# Substitutions in a minibinder against a Single Cache domain-containing protein

The target was a Single Cache domain-containing protein.

Target sequence: MRRTLLLATGLLLAAHTAIASEYATAKDAEAMVTKAISAIKANKQATYDEITAKDPKWVDRDLYPVVYDLQGKVLAHGQNAKQVGKDLIDMKDPDGKLFVKERVDLAQSKGKFWQDYKFTDPVTKKVLPKQMYCEKLEDTVVCAGIYKR

Starting minibinder: SMEELSEKYLAARRLRIAMVEEYKRRTAAGERTPEQKKEAFKAANKVHDYMMDLLEKMKIEAGM

Structure prediction before any mutation:
Amino acid sequence: MRRTLLLATGLLLAAHTAIASEYATAKDAEAMVTKAISAIKANKQATYDEITAKDPKWVDRDLYPVVYDLQGKVLAHGQNAKQVGKDLIDMKDPDGKLFVKERVDLAQSKGKFWQDYKFTDPVTKKVLPKQMYCEKLEDTVVCAGIYKR
Amino acid sequence: SMEELSEKYLAARRLRIAMVEEYKRRTAAGERTPEQKKEAFKAANKVHDYMMDLLEKMKIEAGM
């Protein structure tokens, strides 16, 4: 009997355990940003347009990309197209943190980073911890965020 | 009421997640024409737009 039959059986069992949870993970956020950067390098404006249109390849549960310039202007937004073109540099989280300013500053100093911030959940009114994974790409910052569950 | 808006939002969120997952599954299986993909994409976006409308109504009702 060939050794390959046992390996194939093991691979099939592993595939059946890949049921996605209701919420995206830290690894999902890193993968989303990496994918977005590759696509932006290939065709910048077309990728921004796809992200903002919520093309399904840029949607994973509550996870989506957002792109800023280094002045805090939104260039693409995977949830809310109305944010595109707005300068958010002075936006504060519920604790008063200038989280967009911090985001663009970290992009310039670190290049790749995780940023903690908070968000008021409109459903429960609770302030929830969130994390944003970001990478600098030329004169932009490419991010995707998750809830800390 | 706020409770009704919240329930509609969570139901729409689950629906959109399922629609996007089905879109990705059928696309990987080669089961849709470009036109069918566009229609499924538009349908998922209509649910998203409804969710955003519900969020806005919840903010108004809460004084946010």
């Amino acid at each position: 009997m060939r050794r390959t039959l046992l390996l194939a059986t093991g691979l099939l069992l592993a595939a059946h355990t890949a049921i996605a949870s209701e919420y995206a993970t830290a690894k999902d956020a890193e993968a989303m940003v990496t994918k977005a950067i590759s696509a932006i390098k290939a065709n910048k404006q077309a990728t921004y347009d796809e992200i903002t249109a919520k093309d399904p390849k840029w949607v994973d549960r509550d996870l989506y990309p957002v792109v800023y310039d280094l002045q805090g202007k939104v260039l693409a937004h995977g949830q809310n197209a109305k944010q595109v073109g707005k300068d958010l540099i002075d936006m504060k989280d519920p604790d008063g943190k200038l989280f967009v300013k911090e985001r663009v500053d970290l992009a310039q100093s670190k290049g790749k980073f995780w940023q903690d911030y908070k968000f008021t959940d409109p459903v429960t009114k609770k302030v929830l911890p969130k994390q944003m994974y970001c990478e600098k790409l030329e004169d932009t910052v490419v991010c995707a965020g998750i809830y800390k569950r | 009421s706020m409770e009704e808006l919240s329930e509609k939002y969570l139901a729409a969120r689950r629906l959109r997640i399922a629609m996007v997952e089905e879109y990705k599954r059928r696309t990987a299986a080669g089961e849709r024409t470009p036109e069918q993909k566009k229609e499924a994409f538009k349908a998922a976006n209509k649910v998203h737009d409804y969710m955003m409308d519900l969020l806005e109504k919840m903010k108004i009702e809460a004084g946010m």

All structures and outcomes here were predicted by computer, and none has been tested experimentally.

## The binder's C-terminal tail

The first variant changed M to Y at position 64, the binder's last residue. Relative to the starting design, this made an equivalent predicted binder. Methionine had rested against the target's T120, while tyrosine only grazed it. That contact seemed to matter little, and the starting design stayed in place.

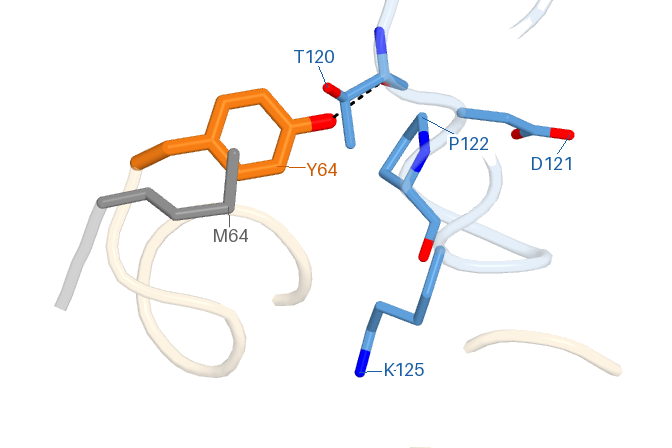
M to Y at position 64 near target T120, P122 and K125, with the old side chain gray, the new one orange and target residues blue. Each close-up shows one of several predicted models, with close polar atoms joined by dashes; only those that persist from model to model count as bonds in the text.

## The helices and the target surface around P56 and Q79

Following Y to Q at position 23, in helix 1, the target was predicted to be bound far more weakly. The tyrosine had lain against the target's P56, and with glutamine the binder found no reliable placement. Aromatic rings stack well on proline, which a flexible amide probably could not imitate.

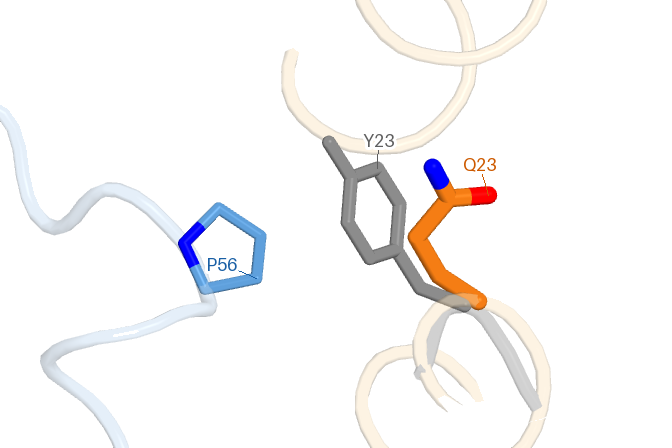
Y to Q at position 23, with target P56.

Combining V to I at position 20, K to N at position 24 and L to E at position 55 appeared to compromise predicted binding severely. In helix 1, V20 had touched the target's V59 and K24 had hydrogen-bonded to its backbone, while L55 in helix 2 had covered the target's P122. The complex became uncertain. A shorter donor or a charge against proline could each have hurt, but the effects were inseparable.

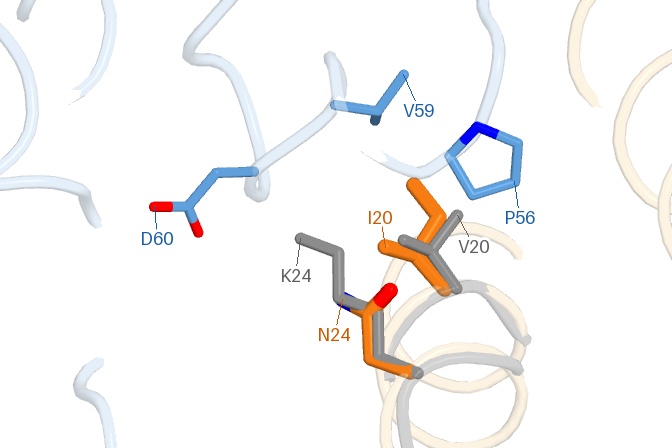
K to N at position 24 and V to I at position 20, with target P56, V59 and D60.

For the variant with I to Q at position 17, V to Q at position 20 and N to M at position 45, predicted affinity declined sharply. No dependable binding mode remained. The glutamines replaced nonpolar side chains that had met the target's R61 and V59, and methionine could not reproduce the hydrogen bond from N45, in helix 2, to the backbone of target A53.

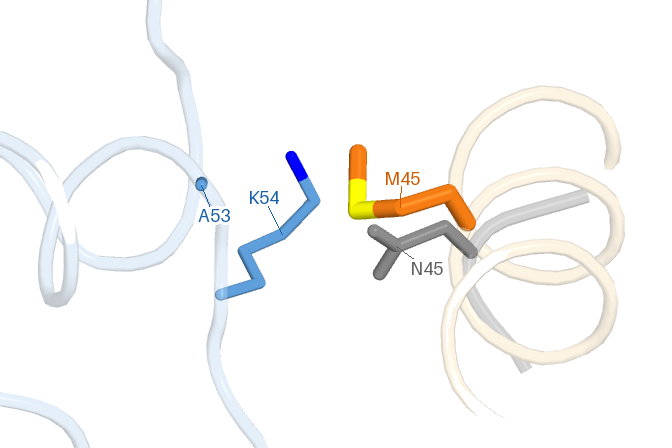
N to M at position 45, with target A53 and K54.

Relative to the starting design, L to Y at position 10, F to H at position 41 and M to R at position 52 together made a far poorer predicted binder. L10 in helix 1 had contacted the target's V123. In helix 2, F41 had spread across target residues A53 to P56, and M52 had brushed Q79. With the new placement in doubt, no single substitution could be blamed.

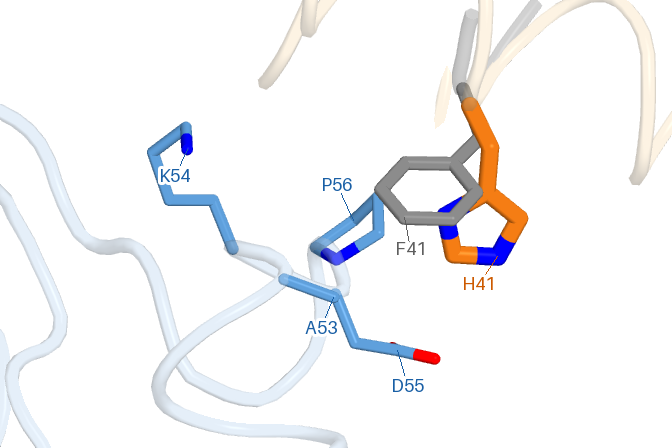
F to H at position 41, with target A53, K54, D55 and P56.

Following S to G at position 6, V to F at position 20 and N to Q at position 45, modelled binding was much worse. The binder's S6 had only skimmed the target's V123, but glycine tends to loosen helices. Phenylalanine may have crowded target V59, and the longer amide may have missed the backbone of A53. No convincing complex emerged to distinguish these explanations.

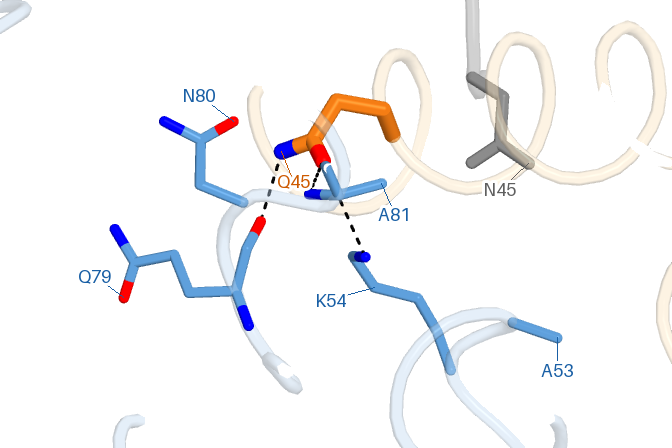
N to Q at position 45, with target A53, K54 and Q79.

The set of I to Y at position 17, F to L at position 41 and H to Q at position 48 appeared to weaken predicted binding greatly. H48, in helix 2, had nestled against the target's K54 and Q79 and hydrogen-bonded to the Q79 backbone. The binder no longer docked reliably, perhaps because helix 2 lost rings while helix 1 gained bulk beside target R61.

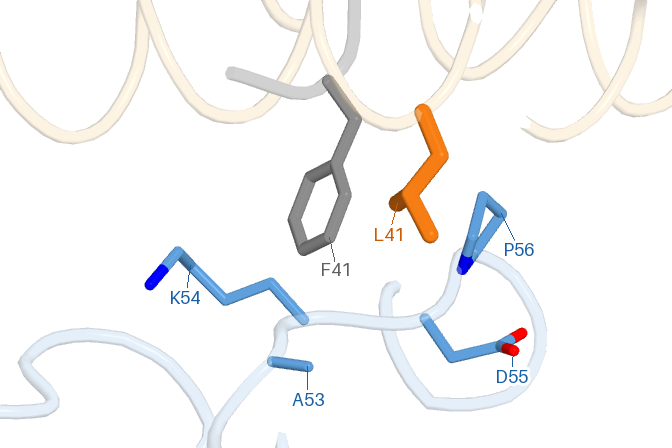
F to L at position 41, with target A53, K54, D55 and P56.

For the R to Q variant at position 16, in helix 1, computed affinity fell steeply. The arginine had made only glancing contact with the target's K54 and V59, yet glutamine left the binder without a trustworthy placement. The contacts did not explain so large an effect.

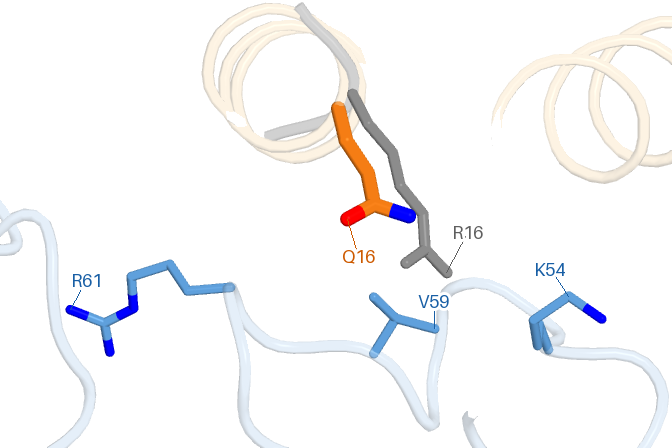
R to Q at position 16, with target K54, V59 and R61.

Relative to the starting design, I to L at position 17, H to Y at position 48 and M to F at position 58 gave a much poorer predicted binder. M58, in helix 2, had lightly touched the target's P122, V123 and K125. The complex was again unresolved. Tyrosine might have been too long to keep the histidine's bond to target Q79, although it was never tested alone.

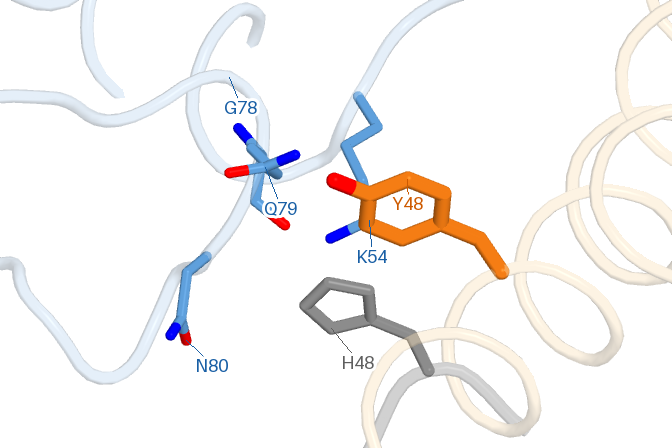
H to Y at position 48, with target K54, Q79 and N80.

Following I to F at position 17, K to E at position 24 and M to Q at position 58, the target was expected to be bound far less well. No credible arrangement was found. Glutamate could not donate lysine's hydrogen bond to the target's V59 backbone and may have been repelled by nearby D60, though the other substitutions could also have contributed. The starting design remained the best design so far.

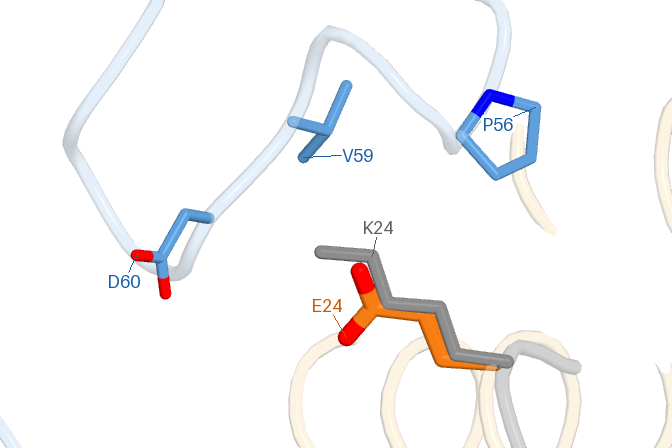
K to E at position 24, with target P56, V59 and D60.

## The tail and the target surface around F119 and P122

A to Y at position 62, in the tail, appeared to boost predicted binding greatly. Alanine had scarcely reached the target's K125, whereas tyrosine settled against Q79, F119, P122 and Y147. Its large ring plausibly gave the tail an anchor among aromatic and proline side chains.

The binder also shifted. Its S6 gained hydrogen bonds to target K125 and the P122 backbone, along with contact with V123, and its Y9 left V123 and lay against P122. Its M64 now sat among target Q83, M91 and F99. This variant became the best design so far.

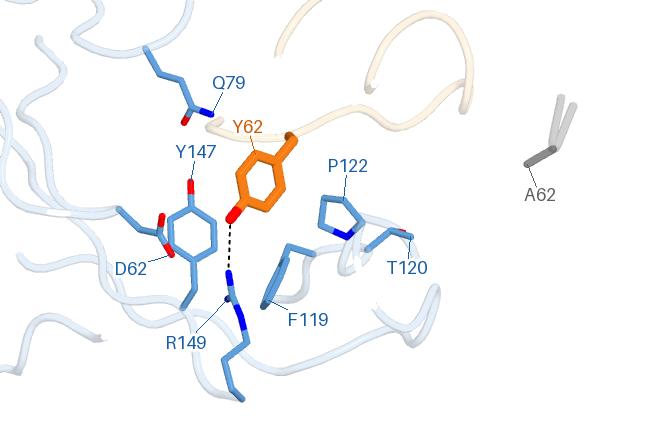
A to Y at position 62, with target Q79, F119, P122 and Y147.

For the Y to F variant at position 9, in helix 1, predicted affinity held steady. Both rings leaned on the target's P122, suggesting that the hydroxyl was dispensable. The substitution was not kept at this step.

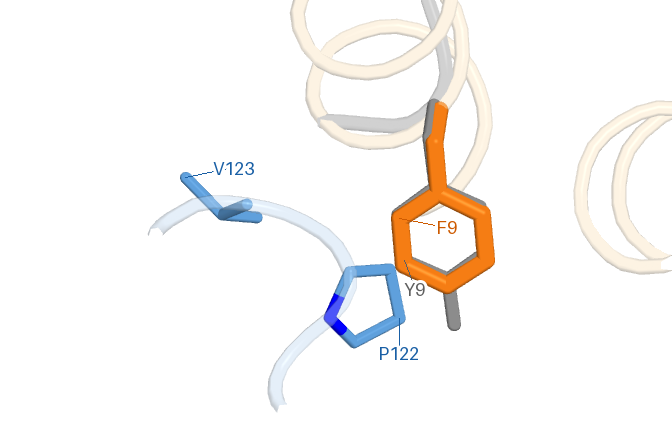
Y to F at position 9, with target P122 and V123.

Relative to the best design so far, Y to A at position 9, R to K at position 13 and I to T at position 17 made a far poorer predicted binder. Threonine still met the target's R61, but alanine lost P122. R13 had formed salt bridges with target E22 and D62 and a hydrogen bond to the E22 backbone, while lysine held no lasting contact. Charge alone seemed unable to replace arginine's branched array of donors, though its share of the decline was not isolated.

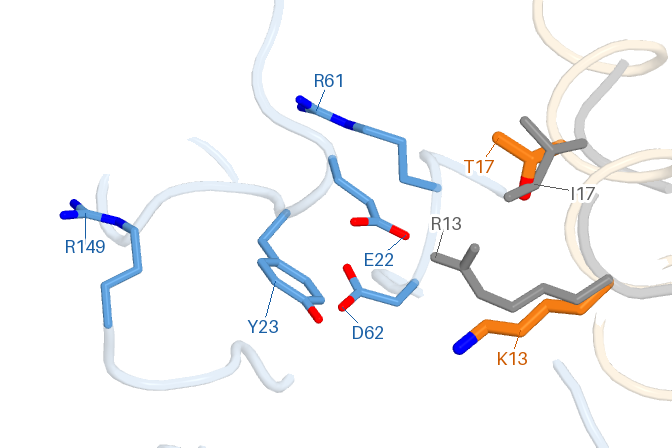
R to K at position 13 and I to T at position 17, with target E22, R61 and D62.

Following Y to F at position 9, F to H at position 41 and M to F at position 64, the target was predicted to be bound better. F9 stayed on the target's P122. H41 retained the contacts with target A53 to P56 and added hydrogen bonds to the A53 and K54 backbone, which a phenyl ring cannot make. F64 kept methionine's neighbours, reached target L88 and F119, and bonded through its backbone to K130 as well as Y117. Elsewhere, the binder's E56 gained a salt bridge with target K82, while its S6 lost some contacts.

Because F9 alone had been neutral, the gain probably involved H41, F64 or both. All three substitutions were carried forward.

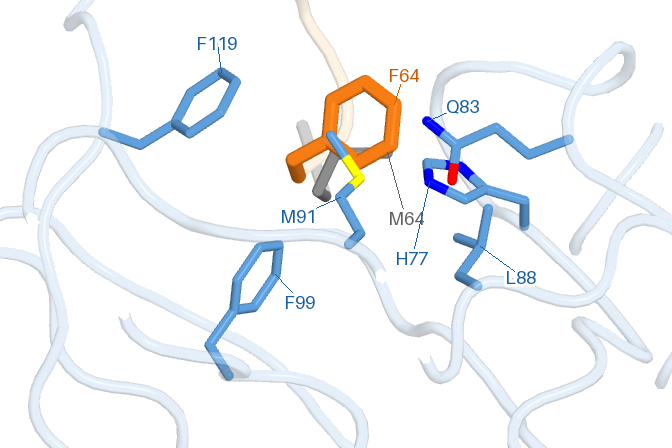
M to F at position 64, with target Q83, L88, M91, F99 and F119.

## The helices beside target P56, V59 and Q79

Y to H at position 23 appeared to compromise predicted binding heavily. Like glutamine earlier, histidine left the binder's placement uncertain. The target's P56 seemed to need a larger, less polar surface than either offered.

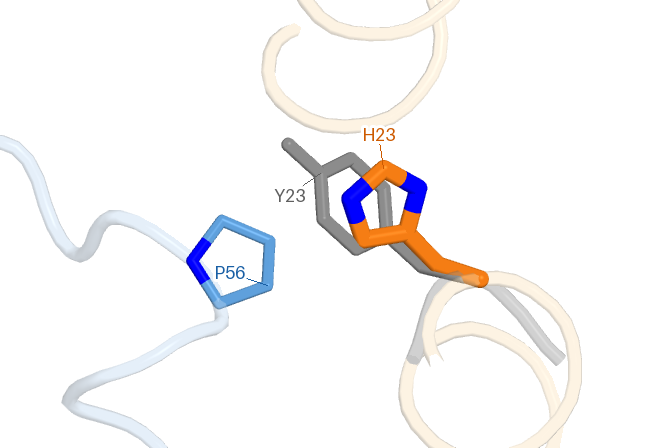
Y to H at position 23, with target P56.

For the R to Y variant at position 16, predicted affinity declined. Tyrosine pressed on the target's V59, which arginine had only grazed, but the binder's R13 lost its salt bridge to target D62, its bond to the E22 backbone and its contact with V123. Both replacements at position 16 removed a positive charge and fared worse, so arginine may have had an indirect role.

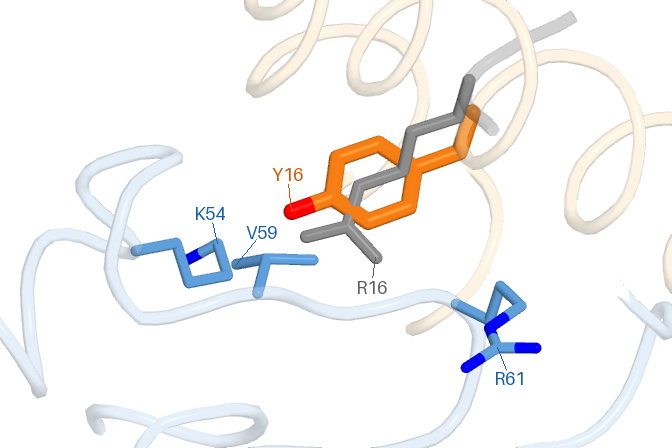
R to Y at position 16, with target K54, V59 and R61.

Relative to the best design so far, M to E at position 52 made a much poorer predicted binder. Methionine had brushed the target's Q79, and glutamate lightly touched Q79 and N80. The salt bridge from binder E56 to target K82 disappeared, as did the contact of binder R13 with target V123. An unpaired charge at the interface may have been costly, but the local contacts explained little.

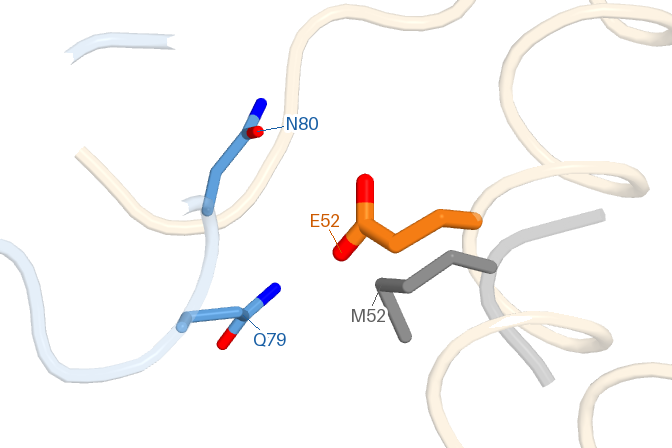
M to E at position 52, with target Q79 and N80.

## What this target wanted from a binder

The best design overall carried Y to F at position 9, F to H at position 41, A to Y at position 62 and M to F at position 64. It was predicted to bind far better than the starting design, with a confidently modelled interface.

Final minibinder: SMEELSEKFLAARRLRIAMVEEYKRRTAAGERTPEQKKEAHKAANKVHDYMMDLLEKMKIEYGF

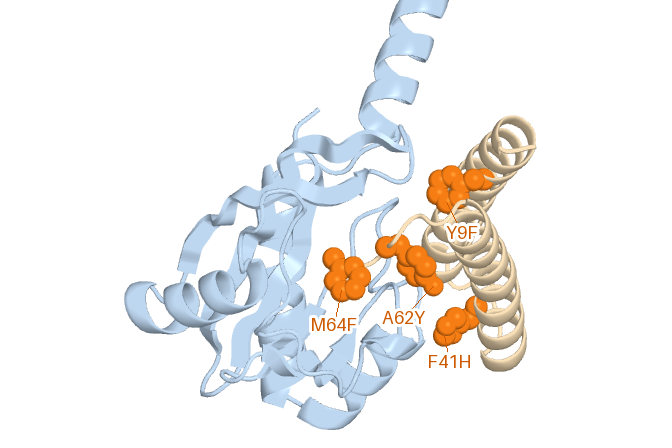
The final complex, with the target pale blue, the binder pale orange and the substituted side chains as orange spheres.

The predictions favored an aromatic tail most clearly, with tyrosine at binder position 62, which finally rested on the target's Q79 and N80. Phenylalanine at position 64 suited the largely hydrophobic patch of target L88, M91, F99 and F119, although that evidence came from a combined variant.

In helix 1, they favored tyrosine at position 23 against target P56, either phenylalanine or tyrosine at position 9 against P122, and arginine at position 16. Combined variants more tentatively supported keeping R13 for the target's acidic E22 and D62, compact nonpolar residues at positions 10, 17 and 20, and K24 for the target's V59 backbone. In helix 2, the favored design used H41, N45 and H48 to hydrogen-bond to the target's backbone, L55 to cover P122 and E56 to pair with K82.

The predictions argued against smaller polar residues at position 23, glutamine or tyrosine at position 16, and glutamate at position 52. As those last two positions showed, a side chain that hardly reached the target was not necessarily free to change.